Substitutions in a minibinder against a Bacilli rRNA adenine dimethyltransferase family protein

The target, an rRNA adenine dimethyltransferase family protein from Bacilli, has this sequence: MMQKEVGDRLAAKPGTKEYGSLSIAIQYYTEVETVMAVPRTVFVPQPNVDSAIIRLLKRPKPVVEVTDETFFFEVVRASFAQRRKTLMNNLSNNLNGFPKDKELLDRILTEVGIDPKRRGETLSIEEFATLSNALVLHKLS

The starting design is a minibinder of 75 residues: DDPEAFVKNEEELLQAIIKTVLNGLEKGEKSAKLRIRAPSKKKKKKIIKSSTFKTFAKEAKEEGSNTVIITIDLN

Modelled complex:
């Protein structure tokens, strides 16, 4: 049992404020399931926050297949650099190990079916894997 | 004062990392440190090369033959 906010960070889904690099890293290796919410009103003394029961199971293998895990997580990090910014802006400005070439980046995003104007926080882990596997073909050594 | 875990393999490393992350998040911390003790120098090298280590260790500092201290970003 843990604070509900902590559980929400671990179990976070795309498009929520809790979703980020840490939640992706945890979910990549671990199946995360919220089993139940526990209202603070069931405790004596009553805590200041709600709780949750979270199930964490190590996956036999990562939830997605990626060509280069280091580059995959670098793509994720760069995509969340400024949450208010578009995926295109974050990647073009912050992605280490990739050419500074907005036209190439736009072409790759389009080819994999990801709108460059989306925010990184809206991408599923599967979408990040597809993107990184396409981008890695052009990474700098 | 840093949390310490005896870690024999990648599965135990992941468990120790998750415990460290949970504790740091409950305290509202922006980063967490974990002192990892391996059973041998060979096992330490294998742990450091693992996918799990590379994913979570923002920084790592080796200490002696069997120990590495990692910093985990909680932002």
């Amino acid at each position: 049992m843990m604070q509900k906010e902590v559980g929400d960070r671990l179990a976070a889904k795309p498009g929520t404020k809790e979703y980020g690099s840490l939640s992706i890293a945890i979910q990549y290796y671990t199946e995360v399931e919220t089993v139940m919410a526990v209202p603070r009103t069931v405790f004596v003394p009553q805590p200041n926050v709600d709780s949750a029961i979270i199930r964490l199971l190590k996956r036999p293998k990562p939830v997605v297949e990626v060509t280069d895990e280091t580059f995959f997580f670098e793509v994720v990090r760069a995509s969340f650099a400024q949450r208010r910014k578009t995926l295109m802006n974050n990647l073009s400005n912050n992605l280490n190990g990739f050419p500074k070439d907005k036209e190439l980046l736009d072409r790759i995003l389009t080819e994999v079916g990801i709108d460059p104007k989306r925010r990184g926080e809206t991408l599923s882990i599967e979408e990040f894997a597809t993107l990184s596997n396409a981008l890695v073909l052009h990474k700098l050594s | 004062d840093d949390p310490e875990a005896f870690v024999k393999n990648e599965e135990e490393l992941l468990q120790a990392i998750i415990k460290t992350v949970l504790n740091g998040l409950e305290k509202g911390e922006k980063s967490a440190k974990l002192r990892i003790r391996a059973p041998s120098k060979k096992k330490k090298k294998k742990i450091i090369k693992s996918s799990t280590f590379k994913t979570f260790a923002k920084e790592a500092k080796e200490e002696g033959s069997n120990t590495v201290i990692i910093t985990i970003d909680l932002n």

The site is largely helical. Binder helix 1 lies against the target's Met2, Gln3, Val6, Leu10, Leu22, Tyr29 and Lys58. Helix 3 meets the target's Ala25, Ile26, Tyr29, Glu69 and Phe73, and the binder's C-terminal loop reaches target Arg9. All structures and binding effects described here are predicted by computer, not measured in a laboratory.

Each round makes one substitution in the reference, the best design so far, which at first is the starting design.

Round 1 tries N75I, which is predicted to impair binding severely. The binder's terminal Asn75 only grazes target Arg9 and Leu22, yet with isoleucine there the binder cannot be placed reliably on the target. Such light contacts do not explain so large a loss. Asn75 stays.

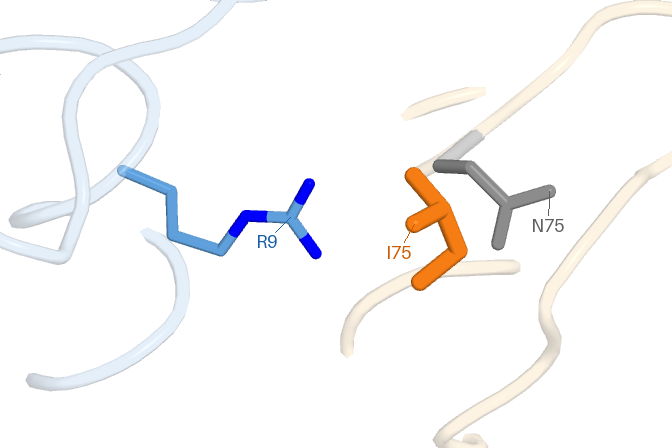
N75I beside target Arg9, with the old side chain in gray, the new one in orange and the target in blue. These views use one predicted model apiece and draw its polar contacts as dashes; a bond that most other predictions lack is treated as absent in the text.

In round 2, V21M scores far below the reference and is dropped. Binder Val21, in helix 1, rests against target Leu22. Methionine also reaches target Ile26, but binder Phe56 loses its contact with that residue, and binder Ser51 loses a hydrogen bond to target Tyr29. Despite some new packing elsewhere, the longer side chain seems to unsettle helix 3.

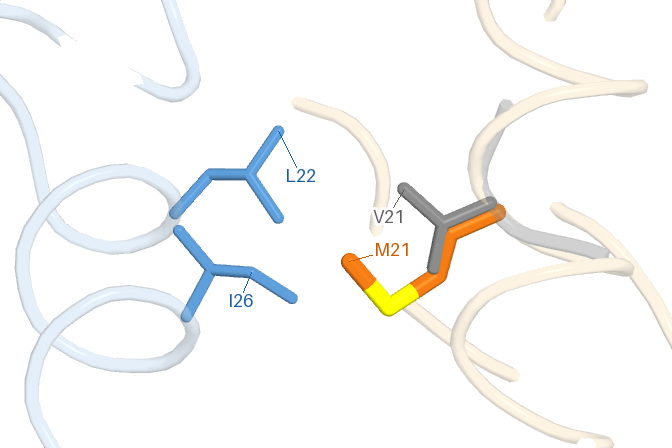
V21M with target Leu22 and Ile26.

With E11D in round 3, the modelled interaction gets stronger, and this variant becomes the reference. Binder Glu11, in helix 1, lies against target Lys58. Aspartate keeps that contact and adds a salt bridge. The charge is the same, so the shorter side chain may simply place its carboxylate better.

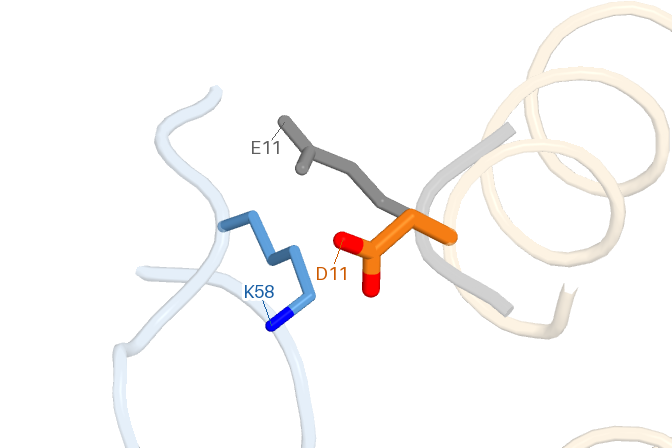
E11D with target Lys58.

Round 4 brings T52V, which is predicted to improve binding and is carried forward. In binder helix 3, Thr52 hardly reaches target Tyr29, whereas valine packs against it. Valine has a methyl where threonine has a hydroxyl, which probably makes it a better partner for the aromatic ring.

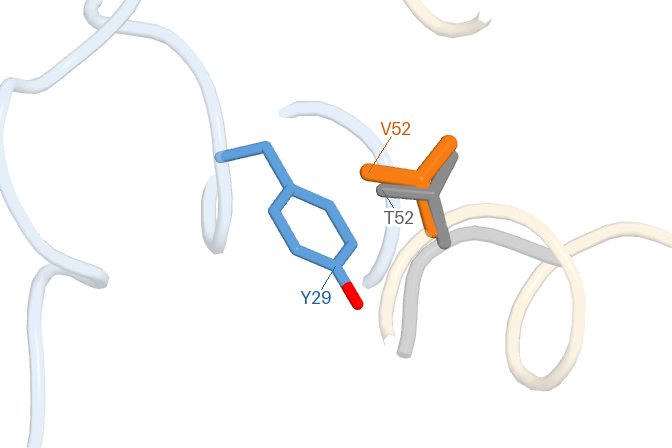
T52V with target Tyr29.

L14T, in round 5, makes the design much less likely to bind, by the model. Leu14 of binder helix 1 spans target Tyr29 and Lys58, while the smaller, polar threonine touches only the lysine. Losing nonpolar cover on the tyrosine apparently outweighs new contacts from binder Glu26 to target Met2 and Gln3. Leucine stays.

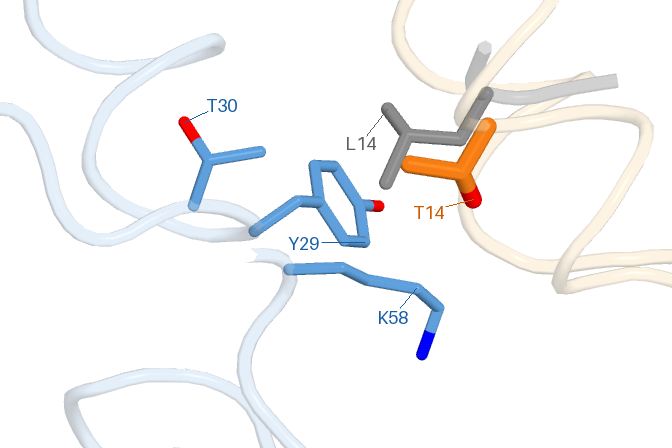
L14T with target Tyr29, Thr30 and Lys58.

Round 6 tests L22I, which scores above the reference and replaces it. At this helix 1 position, both isomers touch target Met2 and Leu10. The difference appears a turn away, where binder Glu26 gains packing with target Met2 and a hydrogen bond to the backbone of target Gln3. Isoleucine's branching may seat this end of the helix better, although the same gains did not rescue L14T.

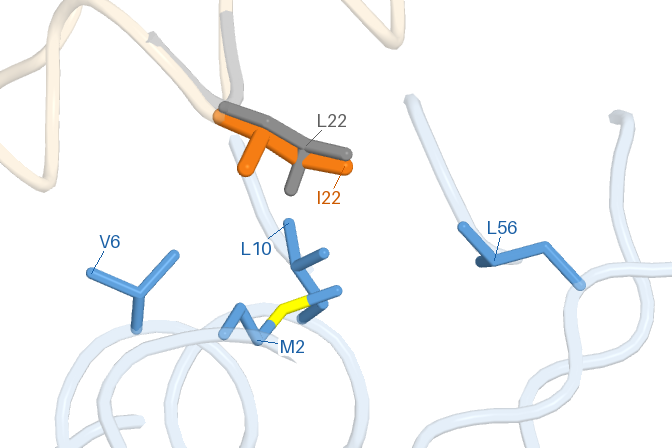
L22I with target Met2, Val6, Leu10 and Leu56.

In round 7, I22W is predicted to diminish binding, so isoleucine remains. Tryptophan keeps target Met2 but exchanges Leu10 for Met1, and binder Glu26 loses its packing with Met2 and a backbone hydrogen bond to target Gln3. The indole is probably too bulky to sit where isoleucine does.

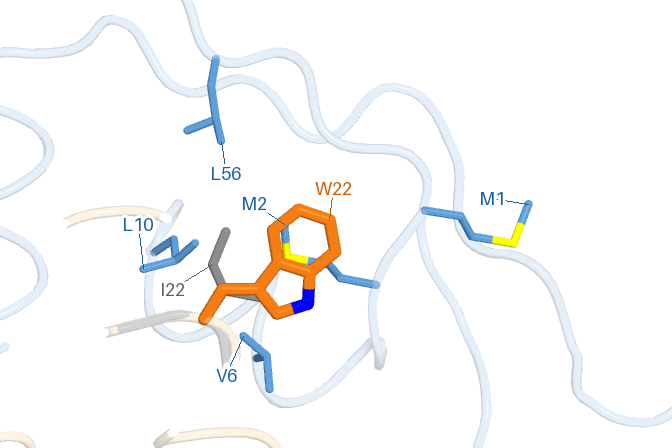
I22W with target Met1, Met2, Val6, Leu10 and Leu56.

Round 8 introduces L25E, and the modelled interaction gets weaker. Leu25 of binder helix 1 sits against target Val6 and Leu22. Glutamate keeps both contacts and forms a salt bridge with target Arg9, but placing a charge among nonpolar side chains probably costs more than the bridge returns. The reference is unchanged.

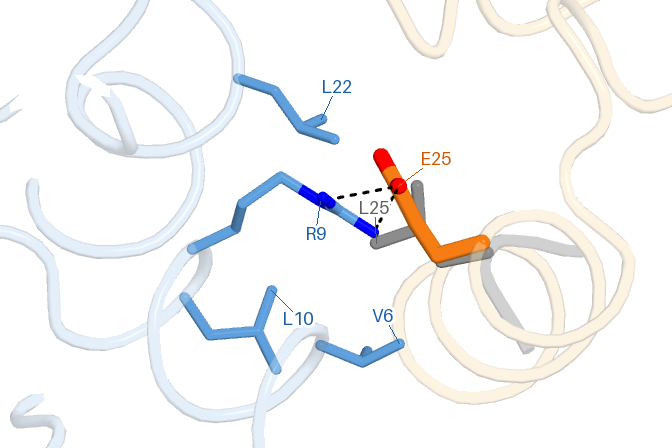
L25E with target Val6, Arg9, Leu10 and Leu22.

T55Y, in round 9, scores far below the reference and is set aside. Thr55 of binder helix 3 hydrogen-bonds to target Tyr29 and packs against both it and Phe73. Tyrosine touches target Ala25 and Phe73 but gives up Tyr29 entirely. Its hydroxyl, at the far end of a ring, presumably cannot stand in for one close to the backbone.

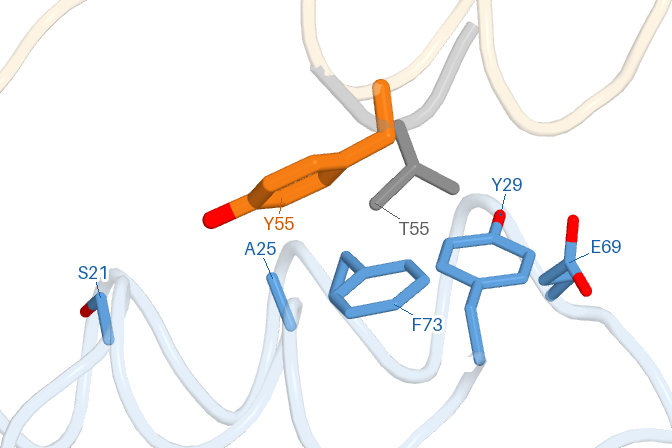
T55Y with target Ser21, Ala25, Tyr29, Glu69 and Phe73.

Round 10 tries S51K, which is predicted to impair binding. Binder Ser51, also in helix 3, hydrogen-bonds through its side chain to target Tyr29 and Glu69. Lysine keeps only the backbone bond to Tyr29 and lies against Glu69 without forming a salt bridge. An opposite charge nearby seems a poor trade for a well-placed hydroxyl, and serine is kept.

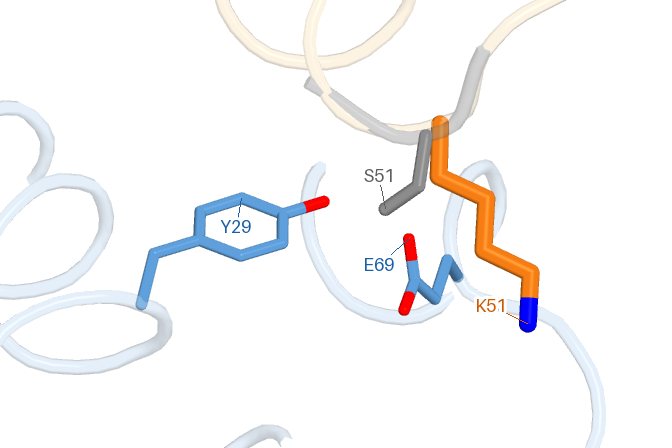
S51K with target Tyr29 and Glu69.

In round 11, D11E scores about level with the reference, which keeps Asp11. Glutamate still touches target Lys58 but loses the salt bridge. This reverses round 3 without a matching loss, and the contacts do not say why. The bridge may matter less now that binder Val52 and Ile22 are present.

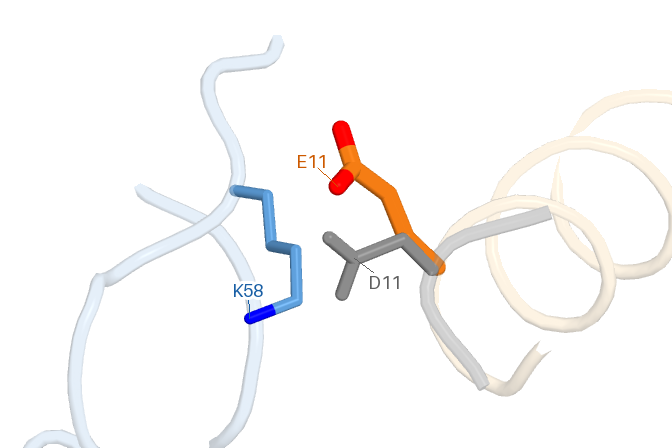
D11E with target Lys58.

L25M, in round 12, leaves predicted binding about the same and is not adopted. Like leucine, methionine touches target Val6, but it trades target Leu22 for Arg9 and Leu10. A flexible nonpolar side chain of similar size can apparently find equivalent packing here.

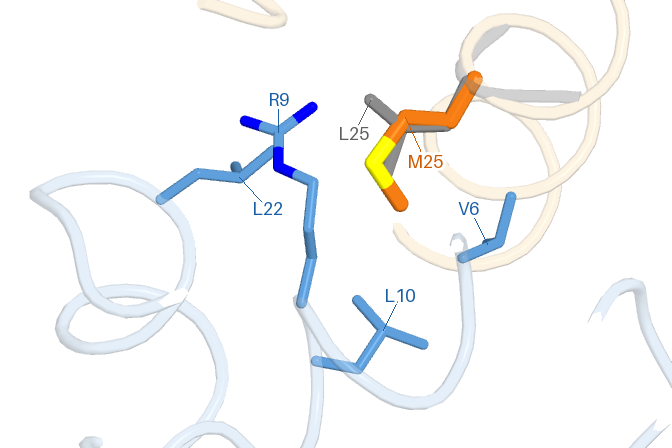
L25M with target Val6, Arg9, Leu10 and Leu22.

Round 13 tests L25F, and the design is less likely to bind, by the model. Phenylalanine adds target Arg9 and Leu10 to leucine's contacts, while binder Ile18 gains target Thr30 and binder Phe56 gains target Leu22. However, binder Val21 loses that same leucine, and binder Glu26 loses target Met2 and a backbone hydrogen bond to Gln3. The rigid ring seems to make room by shifting its neighbors. Binder Leu25 stays.

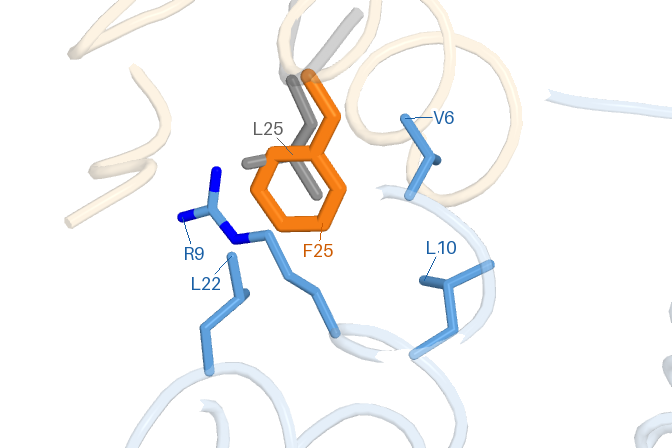
L25F with target Val6, Arg9, Leu10 and Leu22.

With F56P in round 14, the modelled interaction gets much weaker, and the variant is discarded. Binder Phe56 covers a nonpolar patch formed by target Ala25, Ile26 and Tyr29, whereas proline makes no lasting contact with the target. Besides removing the aromatic ring, proline lacks a backbone NH and may distort helix 3.

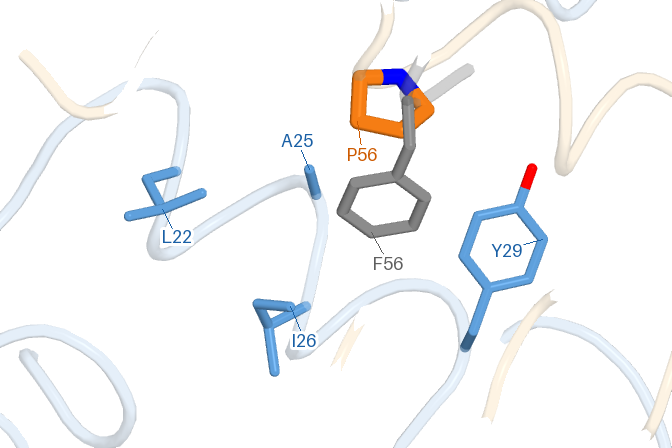
F56P with target Leu22, Ala25, Ile26 and Tyr29.

Round 15 brings V21I, which makes no clear difference to predicted binding, so valine is retained. Isoleucine keeps target Leu22 and adds Ile26, as methionine did, but without costing helix 3 any contacts. The position appears to accept a compact, branched side chain while gaining little from extra reach.

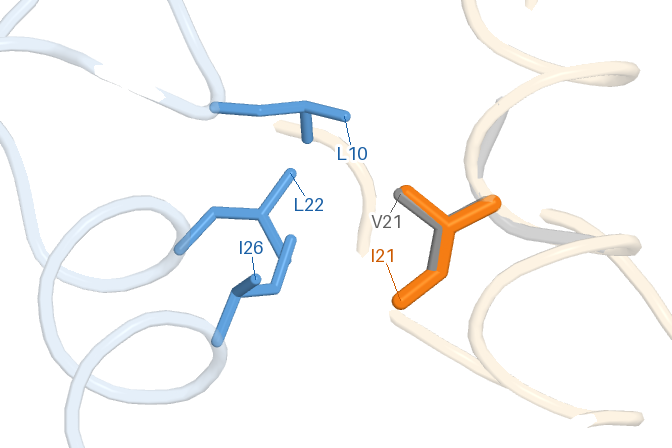
V21I with target Leu10, Leu22 and Ile26.

In round 16, E26L is predicted to diminish binding sharply and is rejected. Binder Glu26 packs against target Met2, Gln3 and Val6 and is hydrogen-bonded to Gln3. Leucine keeps only the packing with Gln3 and Val6. Binder Ile22 also loses target Met2, though binder Leu25 gains target Arg9. Glutamate's polar bonds probably hold the target's N-terminal loop against helix 1.

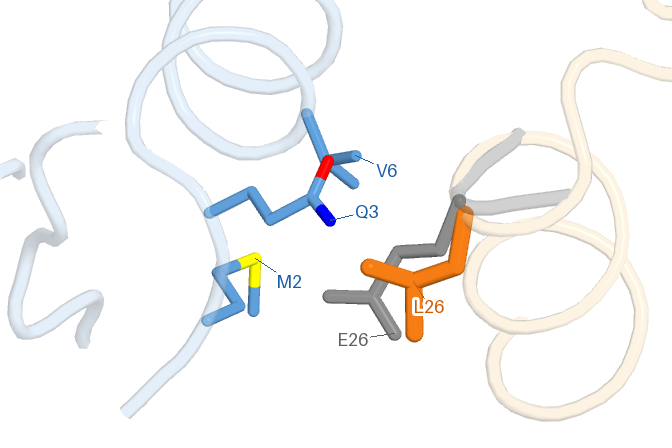
E26L with target Met2, Gln3 and Val6.

V52Y, in round 17, scores roughly even with the reference, and valine stays. Both side chains pack against target Tyr29. With tyrosine, binder Leu14 loses its contact with that ring and binder Asp11 loses its salt bridge to target Lys58. The larger side chain may supply about as much as it displaces.

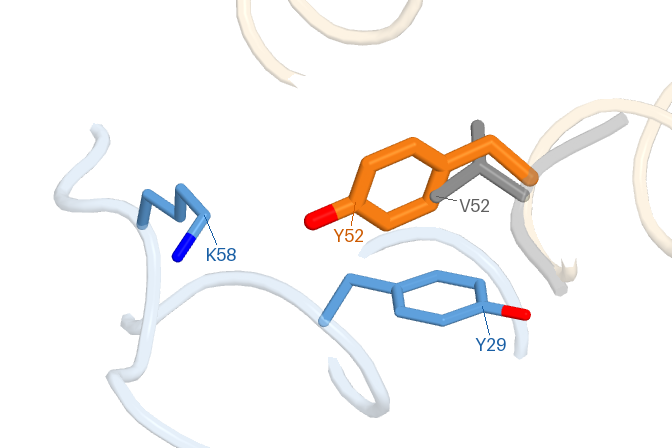
V52Y with target Tyr29 and Lys58.

Round 18 tries L25R, which is predicted to impair binding greatly. Arginine keeps target Val6 but loses target Leu22 and brings a positive charge close to target Arg9. Binder Leu74 loses its backbone hydrogen bond to Arg9, while binder Ile22 gains a contact with Val6. Repulsion between like charges plausibly explains why arginine fares worse here than glutamate. The reference keeps leucine.

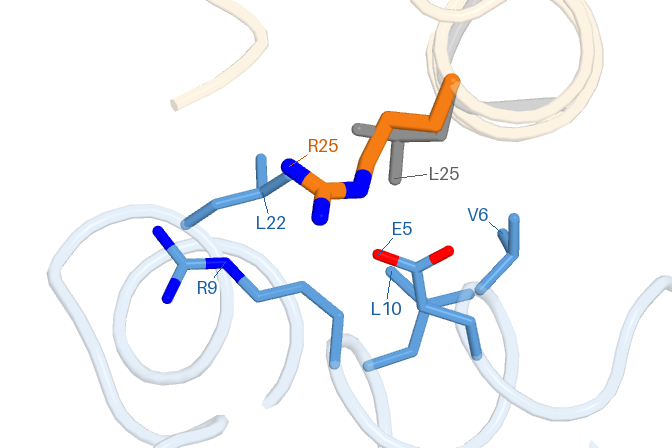
L25R with target Glu5, Val6, Arg9, Leu10 and Leu22.

The best design of the series carries E11D, L22I and T52V. It scores far above the starting design, and its interface is predicted with confidence.

Its sequence is: DDPEAFVKNEDELLQAIIKTVINGLEKGEKSAKLRIRAPSKKKKKKIIKSSVFKTFAKEAKEEGSNTVIITIDLN

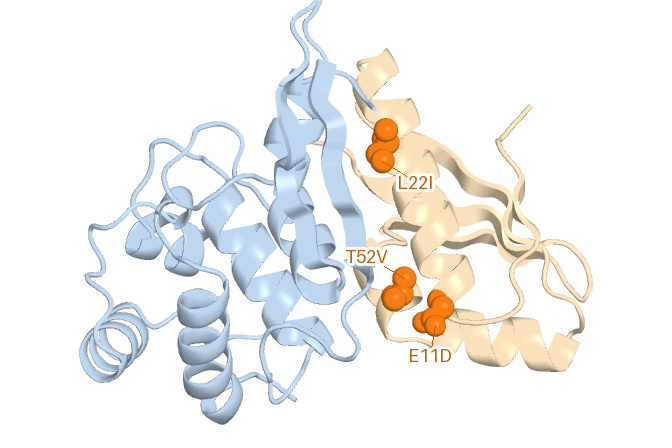
The whole final complex, with the target in pale blue, the binder in pale orange and the side chains that differ from the start as orange spheres.

The predictions favor a binder that surrounds target Tyr29 with both nonpolar packing and short polar side chains. Binder Leu14, Val52 and Phe56 supply the packing, with tyrosine tolerated at 52. Binder Ser51 and Thr55 supply hydrogen bonds, and Ser51 also bonds to target Glu69. Threonine at 14, proline at 56, lysine at 51 and tyrosine at 55 all weaken predicted binding.

Along binder helix 1, the model favors moderately sized aliphatic residues facing target Met2, Val6, Leu10 and Leu22: valine or isoleucine at 21, isoleucine at 22, and leucine or methionine at 25. Acidic residues flank them. Binder Glu26 bonds to target Gln3, and Asp11 pairs with target Lys58, though its advantage over glutamate seems to depend on the rest of the design. The binder's tail is best left with Asn75, which in the final design joins Leu74 in backbone hydrogen bonding to target Arg9.

On the binder's helix 1, the predictions argue against methionine at 21, large rings at 22 or 25, leucine at 26, and either charge at 25, especially a positive one. They favor side chains that fit while preserving their neighbors' contacts over those that merely touch more of the target.